# Side-chain swaps on a minibinder for a DNA glycosylase

The target is a bacterial DNA-deoxyinosine glycosylase: MERIACFDPVIGENSRVLILGTMPSVRSLQENFYYAHPGNAFWKILGEAYGCEVFTVEQKRAVILENGLALWDVMRSCERSGSLDSAIRNPIPNDFAALFERYPDIRRVLFNGAKAEECFLRLAGETLGGREAVRLPSTSPANTLPFEEKCRIWLDALQQRDFTAKYRAEEGS

The starting design is a 65-residue helical minibinder: QSFEELYNWKKEGNAEGIAAFLREVQKNATQKQRDDFEDEFAQAGALSREEFVEFMREFQRRVNQ

Predicted structure:
Amino acid sequence: MERIACFDPVIGENSRVLILGTMPSVRSLQENFYYAHPGNAFWKILGEAYGCEVFTVEQKRAVILENGLALWDVMRSCERSGSLDSAIRNPIPNDFAALFERYPDIRRVLFNGAKAEECFLRLAGETLGGREAVRLPSTSPANTLPFEEKCRIWLDALQQRDFTAKYRAEEGS
Amino acid sequence: QSFEELYNWKKEGNAEGIAAFLREVQKNATQKQRDDFEDEFAQAGALSREEFVEFMREFQRRVNQ
């Protein structure tokens, strides 16, 4: 049995949209960065959304931070065994109340997959406040939705970031 | 095609092989079963080869009930 800790968030003072998965995959832990499995569509989608190459960890961090995004996972830690029935034990969520207090400009949360949303709402849903929350199709290789469809849905969600702010700025001028 | 091949493709990062195989395995799965499987598959990398094959057999049984 091995205790698994999630990655530190990729987040900055300019972050407005938080993207959450459930917890790091084995491949991501081995490579020490988010969504590292070659079959995971996440970074390809981000490259399409922002017109950039996203190959190195530095490029990956940059595309997130420069575009007002943030990355984290719902689970802070869990225990993992080789047993089929107990692959994940004793989930402990991250402290989202502290995160949102420190980064109050985060007004949207995007869930990378249904389980991320389900876990967040069950374990930390009270912290959401008035923030918008959107479930997106998982970028996991196990999600077999065609890439073009997956990408279209993700791009729509990523590009919706300023709609409310635009209306507020117009009213407040 | 076999669950042992899927295990190898997962270890290798062969996205095309994984996607093609899983499309067939999941064709009769409910959306709930697919959603649950996404996270289970992500964590299945901790399993031995034999445990992974049994994990996949168990999923296949669930889908075919």

The site consists largely of target loops, including Pro24–Ser25, His37–Gly39, Ser83–Ser86 and Ser140–Pro146, with the basic Arg27, Arg80 and Lys115 alongside. Every structure and binding effect described here comes from computation, not measurement.

## 1. R23K

How does R23K affect predicted binding?

Result: It drops sharply. In the binder's second helix, Arg23 rests against the target's Thr144. Lysine keeps the charge but lacks arginine's broad, flat tip, which may matter here. The variant has no reliable pose to inspect.

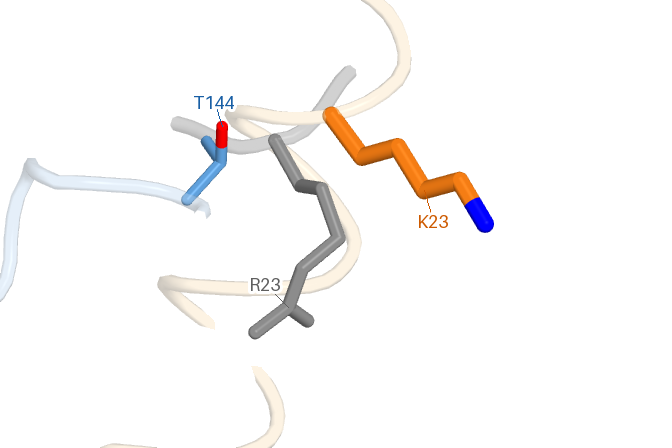
R23K beside the target's Thr144, with the old side chain gray, the new one orange and target residues blue. In every panel, a dashed line is a polar contact in that particular model; the text goes by what most predictions agree on, which may be fewer bonds.

## 2. L22F+R23K

Does predicted binding rise with L22F+R23K?

Result: No, it falls steeply. The binder's Leu22 originally sits against the target's Ala142, and Arg23 against Thr144. The pair yields no dependable complex, but neither does R23K alone, so phenylalanine's share is unclear.

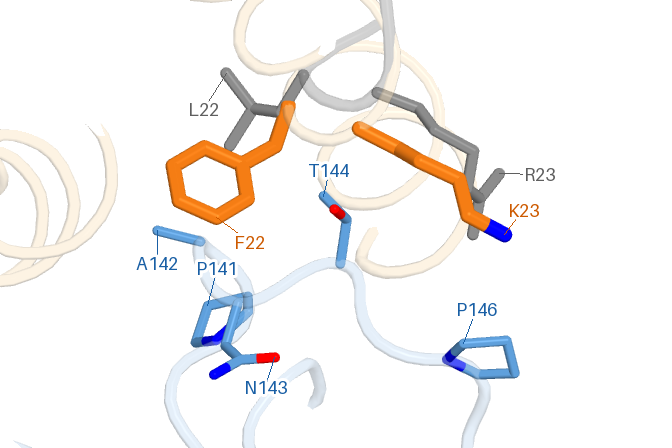
L22F+R23K laid onto the earlier design's pose, by the target's Pro141–Thr144 and Pro146.

## 3. A15E

Is A15E predicted to bind worse than the best design so far?

Result: Yes, worse. Ala15, in the binder's second helix, grazes the target's Pro38 and Gly39. A long, charged side chain may be hard to fit there, though the variant's placement is too uncertain to tell.

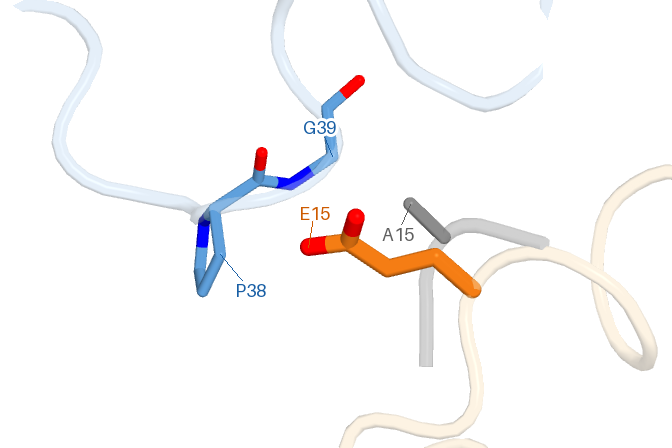
A15E near the target's Pro38 and Gly39.

## 4. D36E

What does D36E do to modelled binding?

Result: It weakens it. Asp36, in the binder's third helix, forms a salt bridge with the target's Lys115. Glutamate carries the same charge one carbon farther out, so reach may matter, but no trustworthy pose emerges to confirm this.

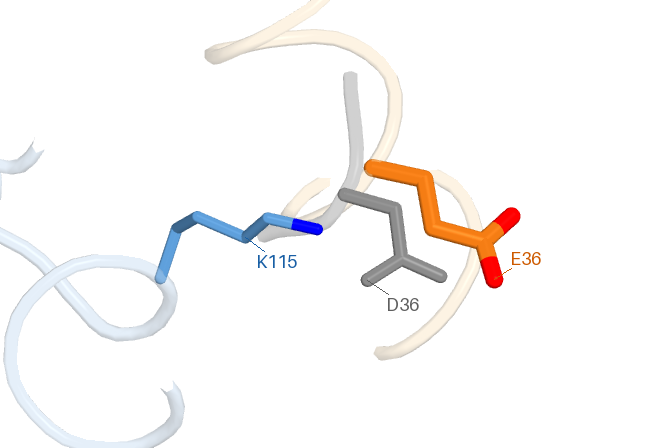
D36E next to the target's Lys115.

## 5. A42D+L47Y

Does A42D+L47Y raise predicted binding?

Result: Yes, by a large margin. The binder's Ala42 only brushes the target's Ser25 and Val26, whereas Asp42 hydrogen-bonds to Ser140. In the binder loop after the third helix, Leu47 skims the target's Gly82 and Ser83, whereas Tyr47 hydrogen-bonds to the Ser83 backbone.

The binder's Glu40 also gains a bond to the target's Ser86, while its Gln26 loses one to the Ala142 backbone. Polar groups finding partners plausibly explain the gain, though this step cannot divide the credit. Both swaps carry forward.

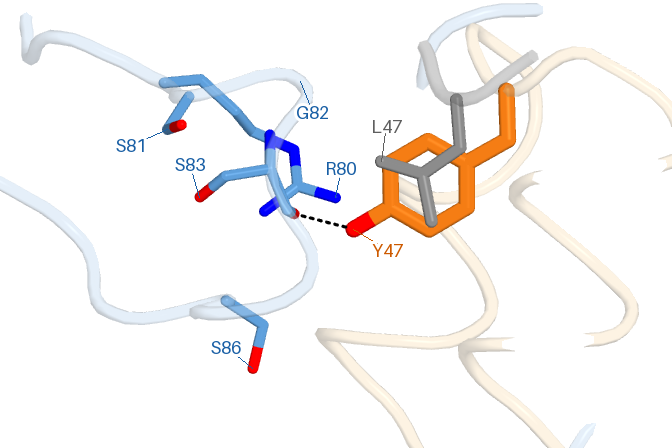
L47Y among the target's Arg80–Ser83 and Ser86.

## 6. R23K

Is R23K on this new background expected to bind worse?

Result: Yes, it is. The binder's Arg23 now both lies against the target's Thr144 and hydrogen-bonds to its backbone, while lysine hardly reaches it. Bonds from the binder's Asp39 and Gln43 to the target's Thr22 and Pro24 also disappear. Positive charge alone seems insufficient.

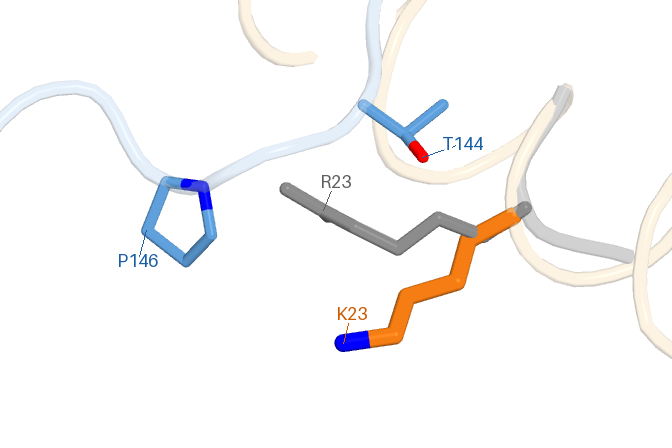
R23K near the target's Thr144 and Pro146.

## 7. E54W

How does E54W change predicted binding strength?

Result: It decreases. Glu54, in the binder's fourth helix, leans on the target's Leu84. Tryptophan could in principle cover a leucine well, but it makes no lasting contact. The binder's Asp39 and Glu40 also lose their bonds to the target's Thr22 and Ser86.

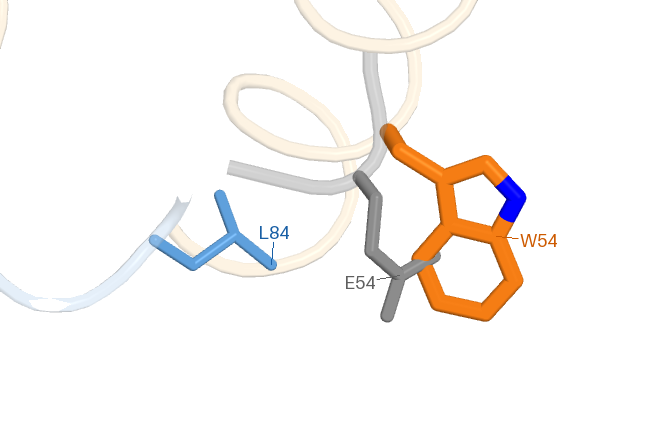
E54W beside the target's Leu84.

## 8. L22F

Does L22F alone improve modelled binding?

Result: No, it falls heavily. With the binder's Arg23 intact, replacing Leu22 still leaves no credible pose. Leucine fits against the target's Ala142, and a rigid aromatic ring probably has the wrong shape for that space.

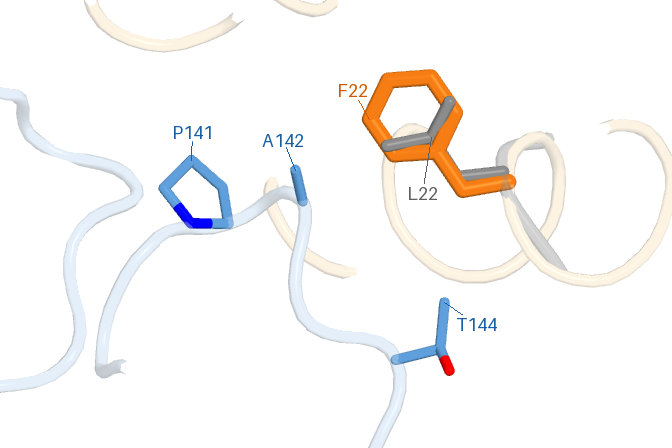
L22F by the target's Pro141, Ala142 and Thr144.

## 9. F41Y

Is F41Y a weaker predicted binder than the best design so far?

Result: Yes, much weaker. Both rings at binder position 41 touch the target's Ala142, and the binder's Gln26 regains its backbone bond there. However, the binder's Ala15, Ile18 and Asp39 lose contact with the target's Gly39, Pro141 and Thr22, respectively. The added hydroxyl may nudge the binder out of position.

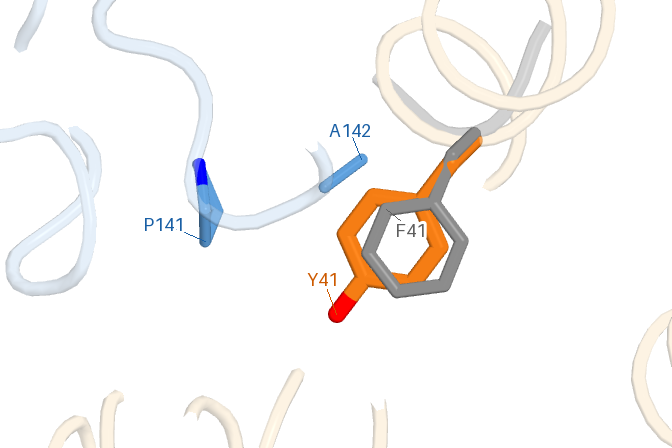
F41Y against the target's Pro141 and Ala142.

## 10. Q43N

What is the predicted impact of Q43N?

Result: Binding is about the same. The shorter amide in the binder's third helix keeps its hydrogen bond and packing with the target's Arg80 but loses the bond to the Pro24 backbone. The binder's Glu40 also leaves the target's Ser86. These losses appear tolerable, and Gln43 stays.

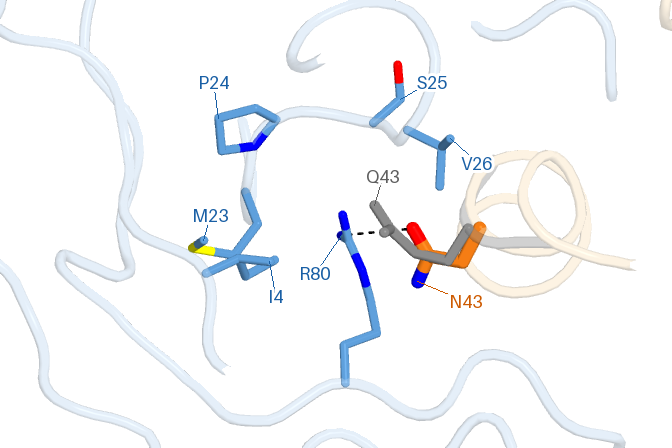
Q43N with the target's Ile4, Met23–Val26 and Arg80.

## 11. K10Y+E38L

Does computed binding go up with K10Y+E38L?

Result: No, it goes far down. Tyr10, in the binder's first helix, keeps the backbone bond to the target's His37 and adds packing there. Leu38 still touches the target's Ala142 and Asn143 but cannot make Glu38's hydrogen bond to Asn143. The binder's Asp39 and Glu40 lose hydrogen bonds too. Losing the Asn143 bond is a plausible cause, but neither swap is isolated.

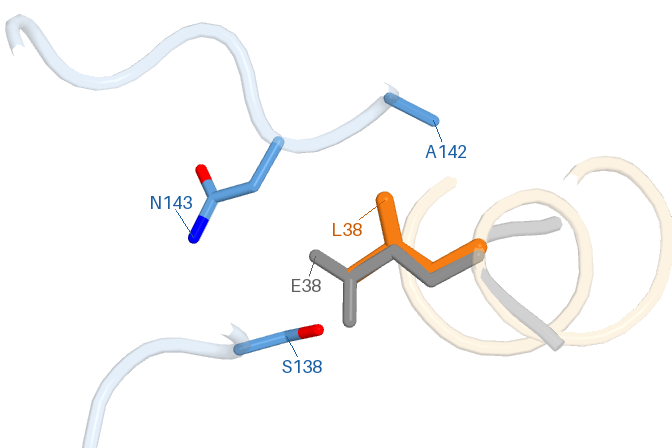
E38L near the target's Ser138, Ala142 and Asn143.

## 12. D42S

Is D42S predicted to trail the best design so far?

Result: Yes, it binds worse in the model. Serine loses the binder's Asp42 bond to the target's Ser140 and, like the original alanine, merely brushes Ser25 and Val26. The binder's Asp39 and Glu40 also lose contacts. This suggests that aspartate contributes to the gain in step 5.

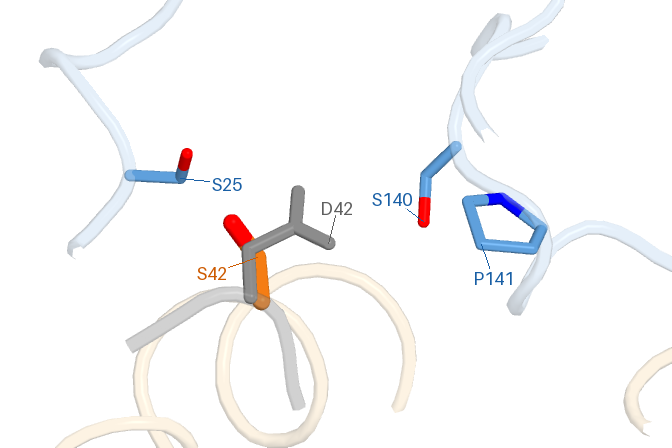
D42S by the target's Ser25, Ser140 and Pro141.

## 13. K10H

How does K10H affect expected binding?

Result: It is essentially unchanged. Binder position 10 bonds to the target's His37 through the backbone, which may be why histidine can stand in. Lys10 stays for now.

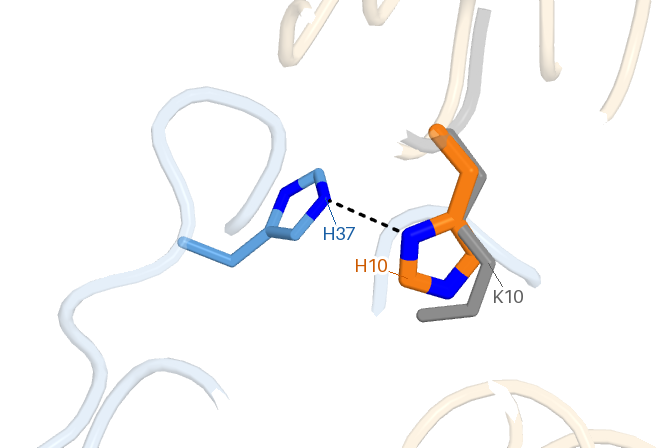
K10H beside the target's His37.

## 14. G45D

Does predicted binding rise after G45D?

Result: Yes, it rises. The binder's Gly45 scarcely meets the target's Val26, while aspartate provides a side chain to rest on it. Replacing glycine may also steady the third helix.

The binder's Asp36 is no longer close to the like-charged target Glu118, while its Asp39 loses contacts with the target's Thr22 and Lys115. The Thr22 bond therefore looks dispensable. G45D carries forward.

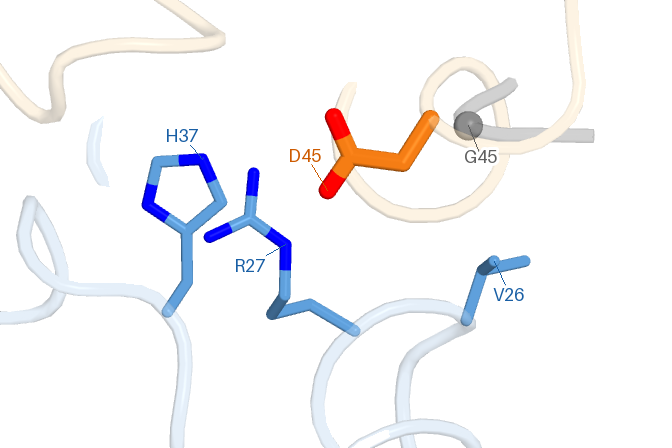
G45D near the target's Val26, Arg27 and His37.

## 15. E38D

Does E38D bind worse in the model than the best design so far?

Result: Yes, worse. The binder's Glu38 nestles against the target's Ala142 and Asn143 and hydrogen-bonds to the latter. Aspartate makes only glancing contact, apparently too short for either job. The binder's Asp36 also returns near the target's Glu118.

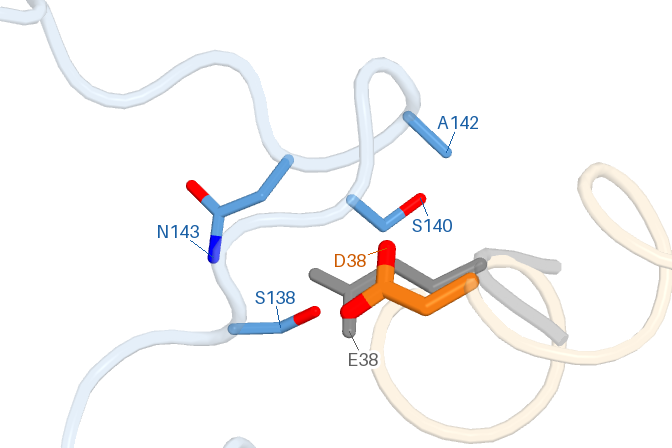
E38D with the target's Ser138, Ser140, Ala142 and Asn143.

## 16. A15T+F37Y

What does A15T+F37Y do to predicted binding?

Result: It weakens greatly. The binder's Ala15 now sits snugly on the target's Gly39, and Phe37 on Ala142. Threonine and tyrosine both loosen these contacts. Each adds bulk and a hydroxyl to a nonpolar contact, so either could be responsible.

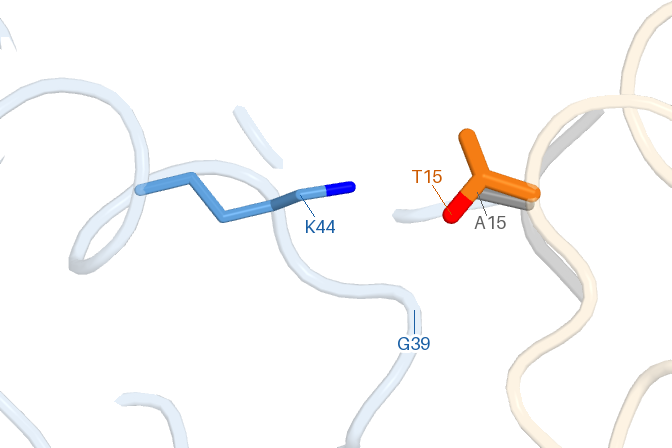
A15T near the target's Gly39 and Lys44.

## 17. L22P+Q26M

Does L22P+Q26M strengthen modelled binding?

Result: No, it drops severely, and no convincing pose remains. Beforehand, the binder's Leu22 presses on the target's Ala142, while Gln26 only grazes Ala142 and Thr144. Proline probably disrupts the second helix, though methionine's effect cannot be separated.

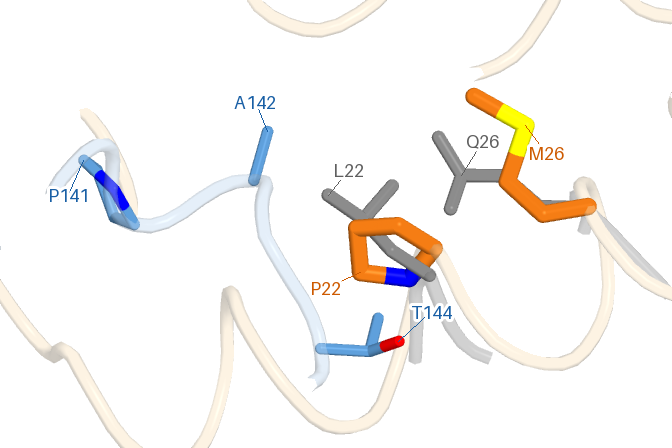
L22P+Q26M by the target's Pro141, Ala142 and Thr144.

## 18. K10Q

Is K10Q a poorer predicted binder than the best design so far?

Result: No, it is better, and it is kept. The binder's backbone bond to the target's His37 persists. Its Asp45 gains a salt bridge with the target's Arg27, although its Lys11 also comes near that positive charge. The bridge may help, but the contacts do not show why glutamine outperforms lysine when histidine does not.

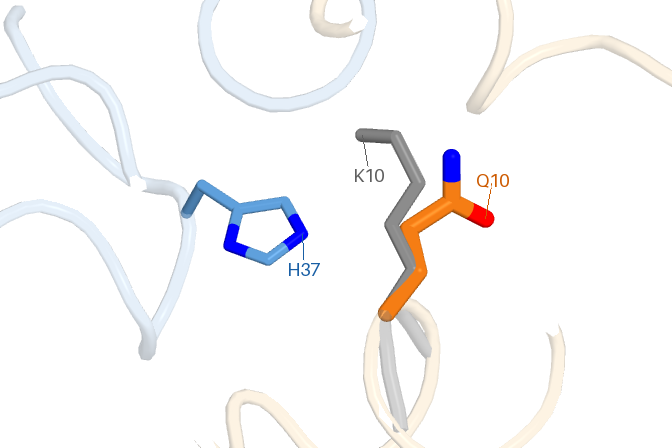
K10Q beside the target's His37.

## What this target wants

The best design overall carries K10Q+A42D+G45D+L47Y: QSFEELYNWQKEGNAEGIAAFLREVQKNATQKQRDDFEDEFDQADAYSREEFVEFMREFQRRVNQ

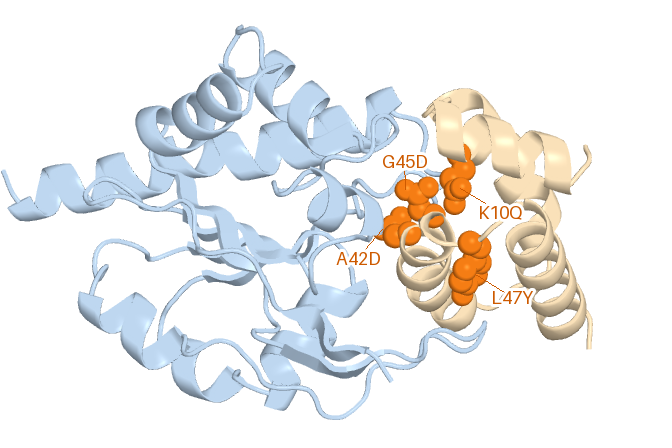
The whole final complex, with the target pale blue, the binder pale orange and side chains that differ from the start as orange spheres.

This design has a confidently modelled interface and is predicted to bind far better than the start.

The predictions favor a close nonpolar fit around the target's Ala142, supplied by the binder's Leu22, Phe37 and Phe41, with a small Ala15 against the target's Gly39. They also favor polar side chains of the right reach: binder Arg23 for target Thr144, Glu38 for Asn143, Asp42 for Ser140 and Asp36 for Lys115.

Nearby, they favor binder Asp45 by the target's Val26 and Arg27, and glutamine at binder position 10. The binder's Tyr47 bonds to the target's Ser83, though it is never tested alone, and position 43 accepts either amide by the target's Arg80.

The predictions argue against extra bulk or hydroxyls around the target's Ala142 and Gly39, tryptophan at binder position 54, and probably proline in the second helix. Matching charge is not enough either: R23K, D36E and E38D all preserve it, and all weaken predicted binding.